# A nanobody against an RCK N-terminal domain-containing protein

The target is an RCK N-terminal domain-containing protein from Burkholderiales. Its site consists mostly of loops, with some strand residues.

Target sequence: MSQKLARIGEKKKRDEAPPPPAPILIAGSGRYGQVVGRMLRANGLEATLLDQDAEAIEGLRRFGWTVHYGDATRLDLLKTAGAAKALILVIAVDDIGQSVDIAELAREHFPQLTVVARARNVQHYYQLHALGVRHIERETFESALMSARSVLELTGIEPHAARRQAMRFRRHNIEVLEQMVPLQGDENALVAAAKLGRQQFEQQMAAERDAEESHRRARHAGWDKQDAERSS

Starting nanobody (VHH): QVQLQESGGGLVQAGGSLRLSCAASGSFTSILGMGWYRQAPGKQRELLASILRDGSPNYADSVKDRFTISRDNAKNTVYLQINSLKPEDTAVYYCNSKVLGRGRYGSEYWGQGTQVTVSS

A model of the two together, with the target as the first chain:
């Protein structure tokens, strides 16, 4: 498939006043998209925002954002916003249908884009995954993980240890989701895979607690803390 | 200011392979991504592959089974391995980079191109 780009490289003739090229596009400038954009800007990364809400756009421009007005599910807007020259597209829209439509457009028309997307739930995750998106963050899962981390700290787990446990849980959960991709459409196989994944993680966590207890006893005998941490 | 230097082009028989290199030099904060394009006589320049700083690649459907992009961040160099070459692959191959300059703006740079000619 040959992608036809209106121009590659230098712009020669322009009838429009487009924003400066940016390596990153963010579709949707609601709460999710703005958090992403603000963190990127704090790290010196330029992003162009796309939104349909004219008042939101005016406010964002006052804070120095490059913003395009319009519907990100339209190919012509993505082209005008610089999708052909960008490297990363963040899909941050609330609507699942629009999210999937934007991902399809990116796959078909802008193969150089790496897509990063919010997912509203597990089904939305699999829809995006089927379109080739590999950087998918489930918003409810991530929030719940942060709440669980807070509870661990309140029960006395050291903050850095609570963070490590949350990251391990997250990694395992994603591994299980990936194992379940080829099982879509087979409900019994999905249930079995989920049960197995849960059992494996619980066994790993129990083994780690036992190992830490053994190393704590060894530290009474003169072993330092760093050796205990390596036994995870 | 970034300069891109392509190398590795040349004449090759159909079915052969070439490895193109693109080294970036100059003054910049970081290279966020690099890519390879080609332009055959009388045709529009087309994207072939791109790669982010972490090594994440993207490919045009037309080449994804035959071309492989990789990068060496320490050398700011990107490679395009092009296999099973066909006469239709004859073109000038261009390297592109997107870099952070000072401030918040990203900048785009192009190399001079390297000719690949595939004989039947």
């Amino acid at each position: 498939m040959s992608q036809k780009l209106a121009r590659i490289g230098e712009k020669k003739k322009r009838d429009e006043a487009p924003p400066p090229p940016a390596p990153i596009l963010i579709a949707g400038s609601g709460r999710y998209g703005q958090v992403v954009g603000r963190m990127l800007r704090a790290n010196g990364l330029e992003a162009t925002l796309l939104d349909q809400d004219a008042e939101a756009i005016e406010g964002l421009r006052r804070f120095g954002w490059t913003v395009h007005y319009g519907d990100a599910t339209r190919l012509d807007l993505l082209k005008t916003a610089g999708a052909a020259k960008a490297l990363i597209l963040v899909i941050a829209v609330d609507d699942i249908g629009q999210s999937v439509d934007i991902a399809e457009l990116a796959r078909e028309h802008f193969p150089q884009l790496t897509v990063v997307a919010r997912a509203r739930n597990v089904q939305h995750y699999y829809q995006l995954h089927a379109l080739g998106v590999r950087h998918i963050e489930r918003e409810t899962f991530e929030s719940a993980l942060m709440s669980a981390r807070s509870v661990l700290e309140l029960t006395g787990i050291e903050p850095h240890a609570a963070r490590r446990q949350a990251m391990r849980f997250r990694r395992h959960n994603i591994e299980v989701l990936e194992q379940m991709v080829p099982l879509q459409g087979d409900e019994n196989a999905l249930v079995a895979a989920a049960k197995l994944g849960r059992q494996q993680f619980e066994q790993q966590m129990a083994a780690e607690r036992d190992a830490e207890e053994s190393h704590r006893r060894a530290r009474h005998a003169g072993w330092d803390k760093q050796d205990a941490e390596r036994s995870s | 200011q970034v300069q891109l230097q392509e190398s590795g082009g040349g004449l090759v028989q159909a079915g052969g392979s070439l490895r193109l290199s693109c080294a970036a030099s100059g003054s910049f904060t970081s290279i966020l991504g690099m890519g390879w394009y080609r332009q055959a006589p009388g045709k529009q320049r087309e994207l072939l592959a791109s790669i982010l700083r972490d090594g994440s690649p993207n490919y045009a459907d037309s080449v994804k089974d035959r071309f492989t992009i990789s990068r060496d961040n320490a050398k700011n160099t990107v490679y395009l391995q092009i296999n099973s070459l066909k006469p239709e692959d004859t073109a000038v191959y261009y390297c592109n980079s997107k870099v952070l300059g000072r401030g918040r703006y990203g900048s785009e740079y192009w190399g001079q191109g390297t000719q690949v000619t595939v004989s039947s």

Numbering runs sequentially along each chain. Every structure and binding outcome here is computed, and none is measured.

Initially, the binder's CDR1 touches target P23, its CDR2 and framework lie against L87, I88, P111, Q112 and T114, and its CDR3 reaches P20, L45, E46, K85 and L87. Each trial makes replacements in the incumbent, the best binder so far, and is judged against it.

## CDR3 and CDR1 around target L87

What does K to M at position 98 do to affinity? It raises predicted affinity, and M98 is carried forward. In CDR3, K98 packs against target K85 and L87 and hydrogen-bonds to the K85 backbone, whereas M98 rests on L87 without that bond. An uncharged, hydrophobic side chain plausibly suits this leucine better and avoids placing a positive charge beside K85.

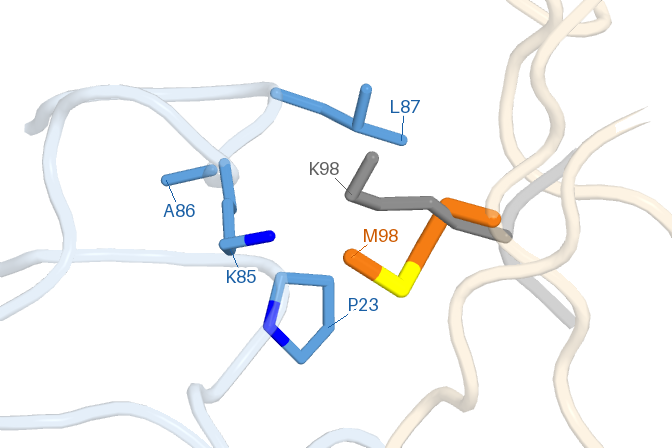
K to M at position 98 near target K85 and L87, with the old side chain gray, the new one orange and target residues blue. Each close-up shows one of several predicted models, with close polar atoms joined by dashes; the text goes by what most predictions agree on, which may be fewer bonds.

Should G to S at position 33 make the binder worse than the incumbent? No, it is predicted to bind better, and S33 stays. In CDR1, glycine only grazes target L87, while serine sits against it. Binder L32 also gains L87, and binder R104 gains packing with target L45 and a salt bridge to E46. A small side chain may fill a gap and settle the neighboring loops.

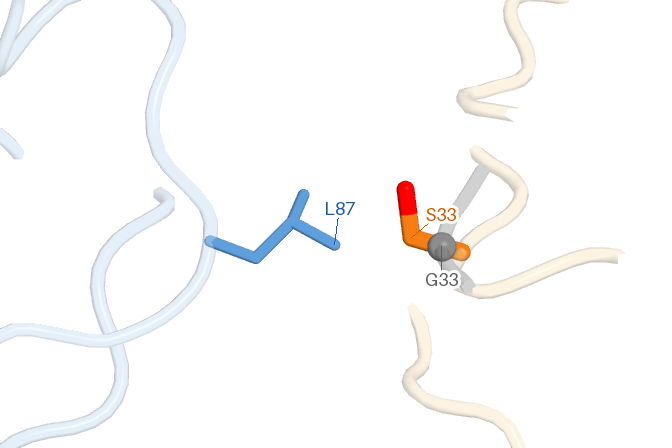
G to S at position 33, with target L87.

## The loops facing target L45, E46 and L87

Is R to Q at position 104 bad news for binding? Yes, predicted binding suffers badly, and the incumbent stands. R104 in CDR3 lies against target R41, G44, L45 and E46, holding E46 through both a salt bridge and a backbone-to-backbone hydrogen bond. Glutamine keeps only the G44 contact. Losing the hold on E46 may outweigh any relief from the like charge of R41.

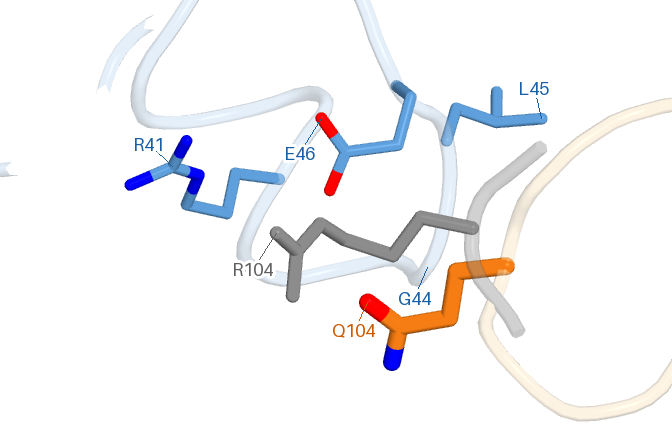
R to Q at position 104, with target R41, G44, L45 and E46.

Is S to L at position 33, with L to N at position 100, affinity-enhancing, affinity-reducing or neutral? It is predicted to be strongly affinity-reducing, and neither replacement is kept. Beforehand, S33 meets target L87, and L100 in CDR3 brushes G44 and L45. The variant cannot be placed reliably on the target. Leucine might crowd L87, but the two effects cannot be separated.

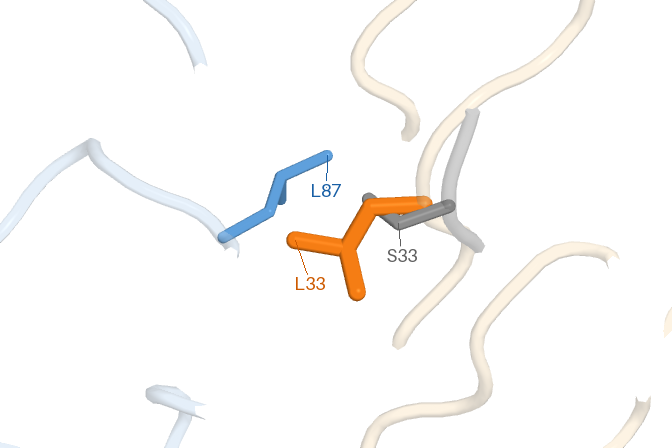
S to L at position 33 beside target L87, with the variant overlaid on the earlier design's pose.

How does L to V at position 32 affect affinity? It sharply reduces predicted affinity, so L32 remains. This CDR1 leucine spans target P23, L45 and L87, and with valine no dependable binding arrangement emerges. Valine is also hydrophobic, but it is shorter and branches nearer the backbone, so it may fail to reach across the patch.

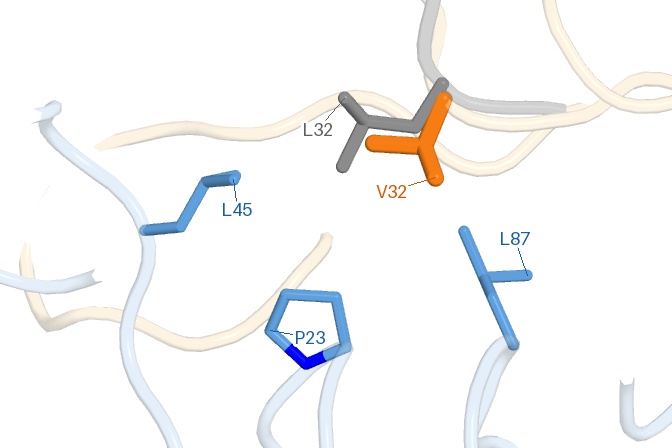
L to V at position 32, overlaid on the earlier design's pose, with target P23, L45 and L87.

Would R to G at position 104 bind worse than the incumbent? No, it is expected to bind better, and G104 is adopted. Glycine gives up arginine's packing and salt bridge, removes the positive charge near target R41, and keeps the backbone hydrogen bond with E46. Glutamine also removes the charge but loses that bond, which suggests that backbone pairing matters more here than the salt bridge.

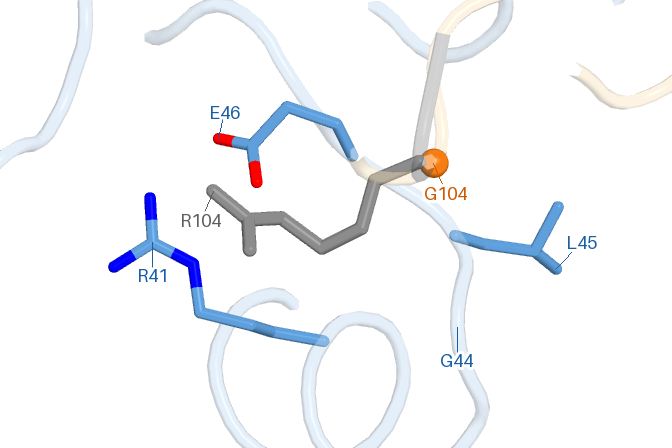
R to G at position 104, with target R41, G44, L45 and E46.

## CDR2 and the target's proline-rich stretch

Does Y to A at position 59, with G to M at position 106, spell trouble for binding? No, predicted binding rises, and both enter the incumbent. In CDR2, Y59 skims target P111, while alanine makes no lasting contact. In CDR3, G106 scarcely reaches target P21 and P23, while methionine packs against both and L87 and forms a backbone hydrogen bond with P21.

Nearby, binder L100 gains packing with target L45, and binder E108 with K85, while binder L32 loses L45 and M98 loses P23. The methionine's contacts offer a plausible explanation, but neither replacement is tested alone.

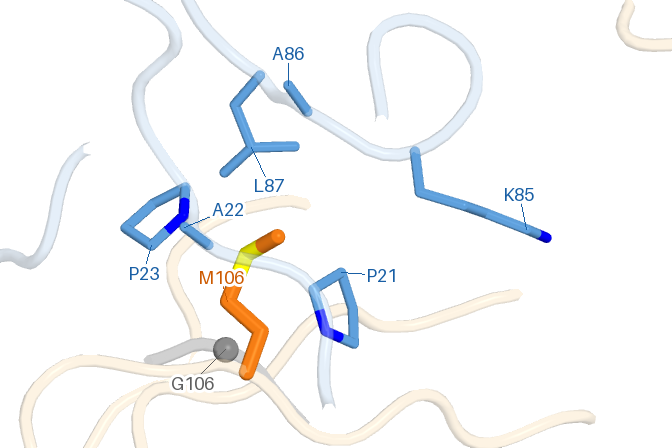
G to M at position 106, with target P21, P23 and L87.

How would you classify M to L at position 106: enhancing, reducing or neutral? It is neutral for predicted affinity, so M106 stays. Leucine preserves the backbone bond and packing partners and adds target A22. Binder M98 gains target K85, but binder L32 loses P23 and L52 loses L87. Either hydrophobic side chain seems to suit this nonpolar surface.

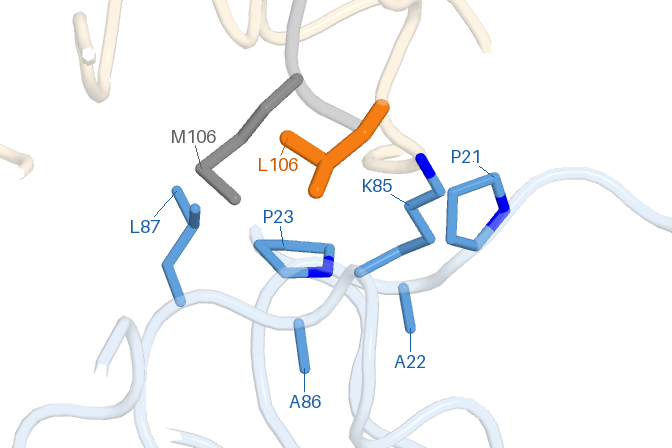
M to L at position 106, with target P21, A22, P23 and L87.

## Target Q112, T114 and L87

What happens to affinity with N to T at position 58? Predicted affinity falls, and N58 is retained. This CDR2 asparagine packs against target Q112 and hydrogen-bonds to its backbone and to T114. Threonine still touches Q112 but trades those bonds for one to the P111 backbone. The longer amide probably bridges Q112 and T114 more readily.

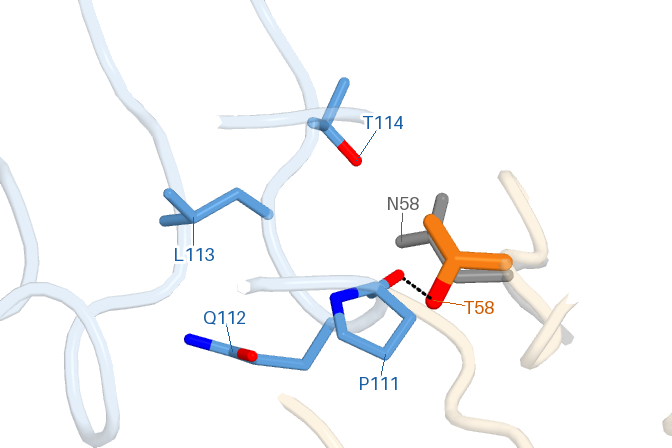
N to T at position 58, with target P111, Q112 and T114.

Should S to N at position 33 weaken binding relative to the incumbent? Yes, modelled binding is far worse, and serine stays. Both residues contact target L87, although binder E108 loses its packing against target K85. These contacts hardly explain so large a drop, but the position may have room only for a small side chain.

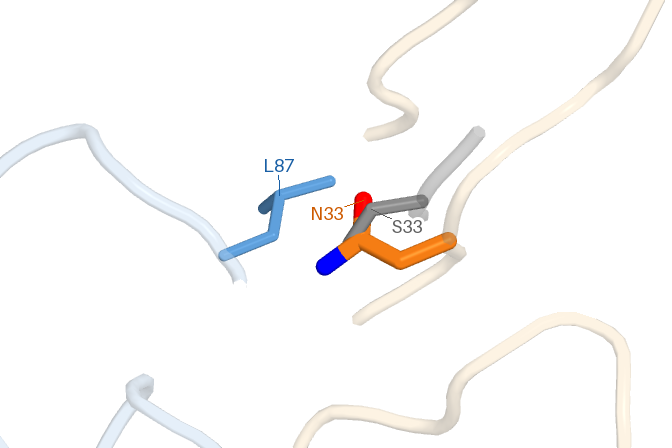
S to N at position 33, with target L87.

## Loop positions in CDR3 and CDR2

Is G to R at position 103 bad news? No, predicted binding is about the same, and the incumbent keeps glycine. Either residue at this CDR3 position only brushes target E46, and arginine forms no salt bridge despite its opposite charge.

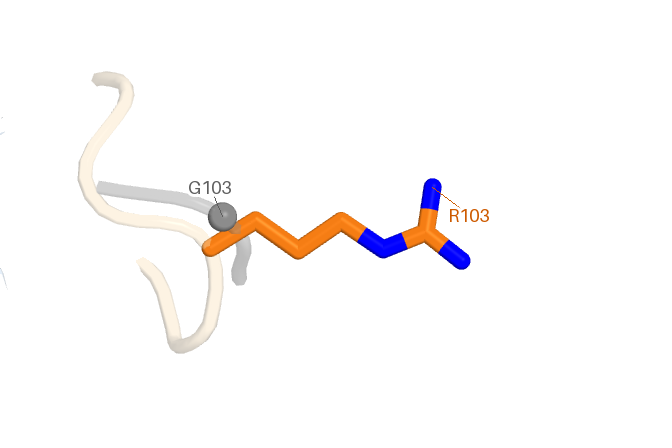
G to R at position 103, with no target residue close enough to draw.

Does R to L at position 53 count as enhancing, reducing or neutral? It is computed to be neutral and is not carried forward. Neither side chain at this CDR2 position consistently touches the target. Binder L100 loses its packing with target L45, at no evident cost.

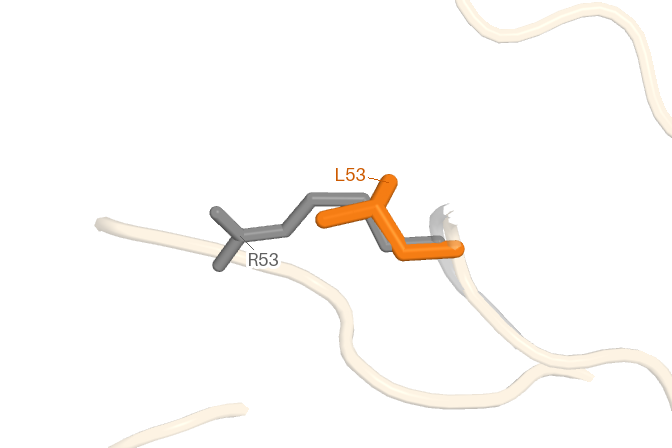
R to L at position 53, with no target residue near enough to show.

## CDR3 across target P20, E46 and L87

What does Y to V at position 105, with M to F at position 106, do to affinity? It greatly reduces predicted affinity, and both are dropped. In the incumbent, Y105 lies against target P20, A22 and E46, while M106 covers P21, P23 and L87. The variant's placement is too uncertain to assign contacts. Valine may be too small, phenylalanine too bulky, or both.

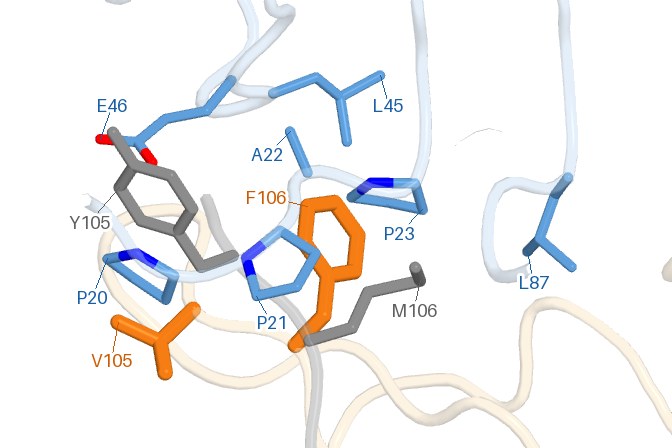
Y to V at position 105 and M to F at position 106, with target P20 to P23, E46 and L87.

Would G to N at position 104, with Y to L at position 105, bind worse than the incumbent? Yes, it is predicted to bind far worse, so neither is adopted. G104 pairs with the target E46 backbone and Y105 covers P20, A22 and E46, but the variant finds no convincing fit. Asparagine could disturb the pairing, or leucine could be a poor substitute for the ring; this trial cannot distinguish them.

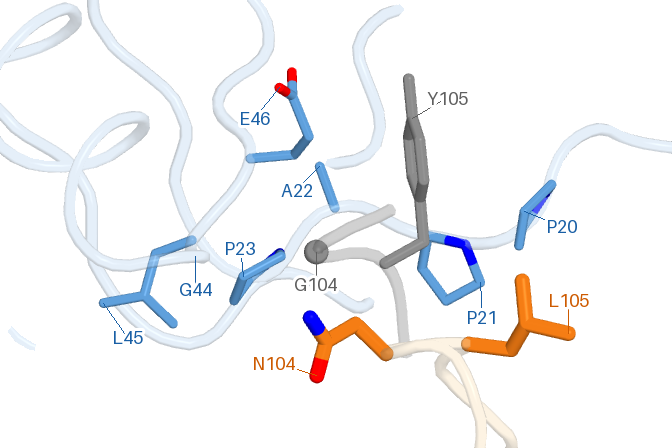
G to N at position 104 and Y to L at position 105, overlaid on the earlier design's pose, with target P20, A22 and E46.

Does M to F at position 98 hurt binding? Yes, predicted binding suffers heavily, and M98 remains. Methionine rests on target L87, whereas the phenylalanine variant has no trustworthy placement. A rigid ring may not fit where the flexible chains of lysine and methionine do.

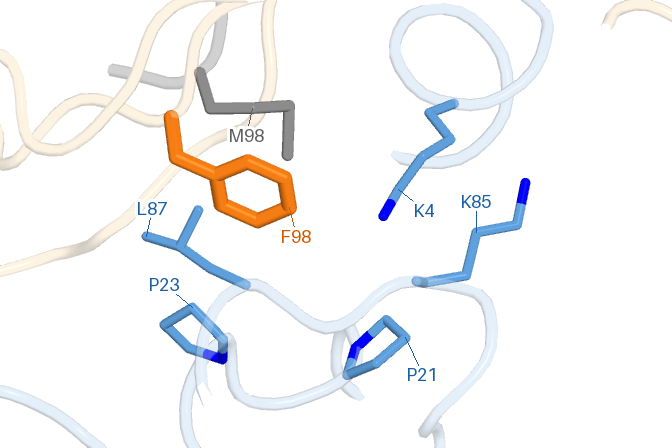
M to F at position 98, with target P23, K85 and L87.

## The whole interface

The best design comes from trial 7 and is predicted to bind far better than the start. It carries the new residues S33, A59, M98, G104 and M106.

Final sequence: QVQLQESGGGLVQAGGSLRLSCAASGSFTSILSMGWYRQAPGKQRELLASILRDGSPNAADSVKDRFTISRDNAKNTVYLQINSLKPEDTAVYYCNSMVLGRGGYMSEYWGQGTQVTVSS

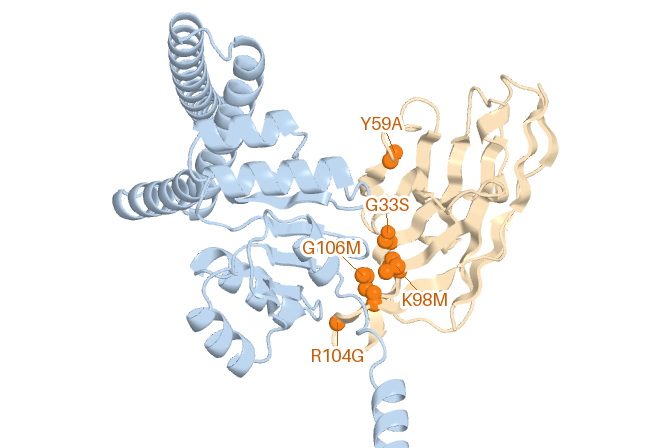
The final complex, with the target pale blue, the binder pale orange and side chains that differ from the start as orange spheres.

The predictions favor nonaromatic, hydrophobic cover over target P21, P23 and L87: leucine at binder position 32, methionine at 98, and methionine or leucine at 106, alongside a small serine at 33. They also favor CDR3 backbone pairing with target E46 and P21, with glycine at 104, and asparagine at 58 to bridge target Q112 and T114. Binder Y105 looks worth keeping, although it is only replaced together with a neighbor. Packing by binder L47 and L52 and the salt bridge from E108 to target K85 persist but are not tested directly.

Binder positions 53 and 103 tolerate the replacements tried. The predictions disfavor valine at 32, side chains larger than serine at 33, threonine at 58, phenylalanine at 98, and replacements at 104 that give up the backbone bond to target E46.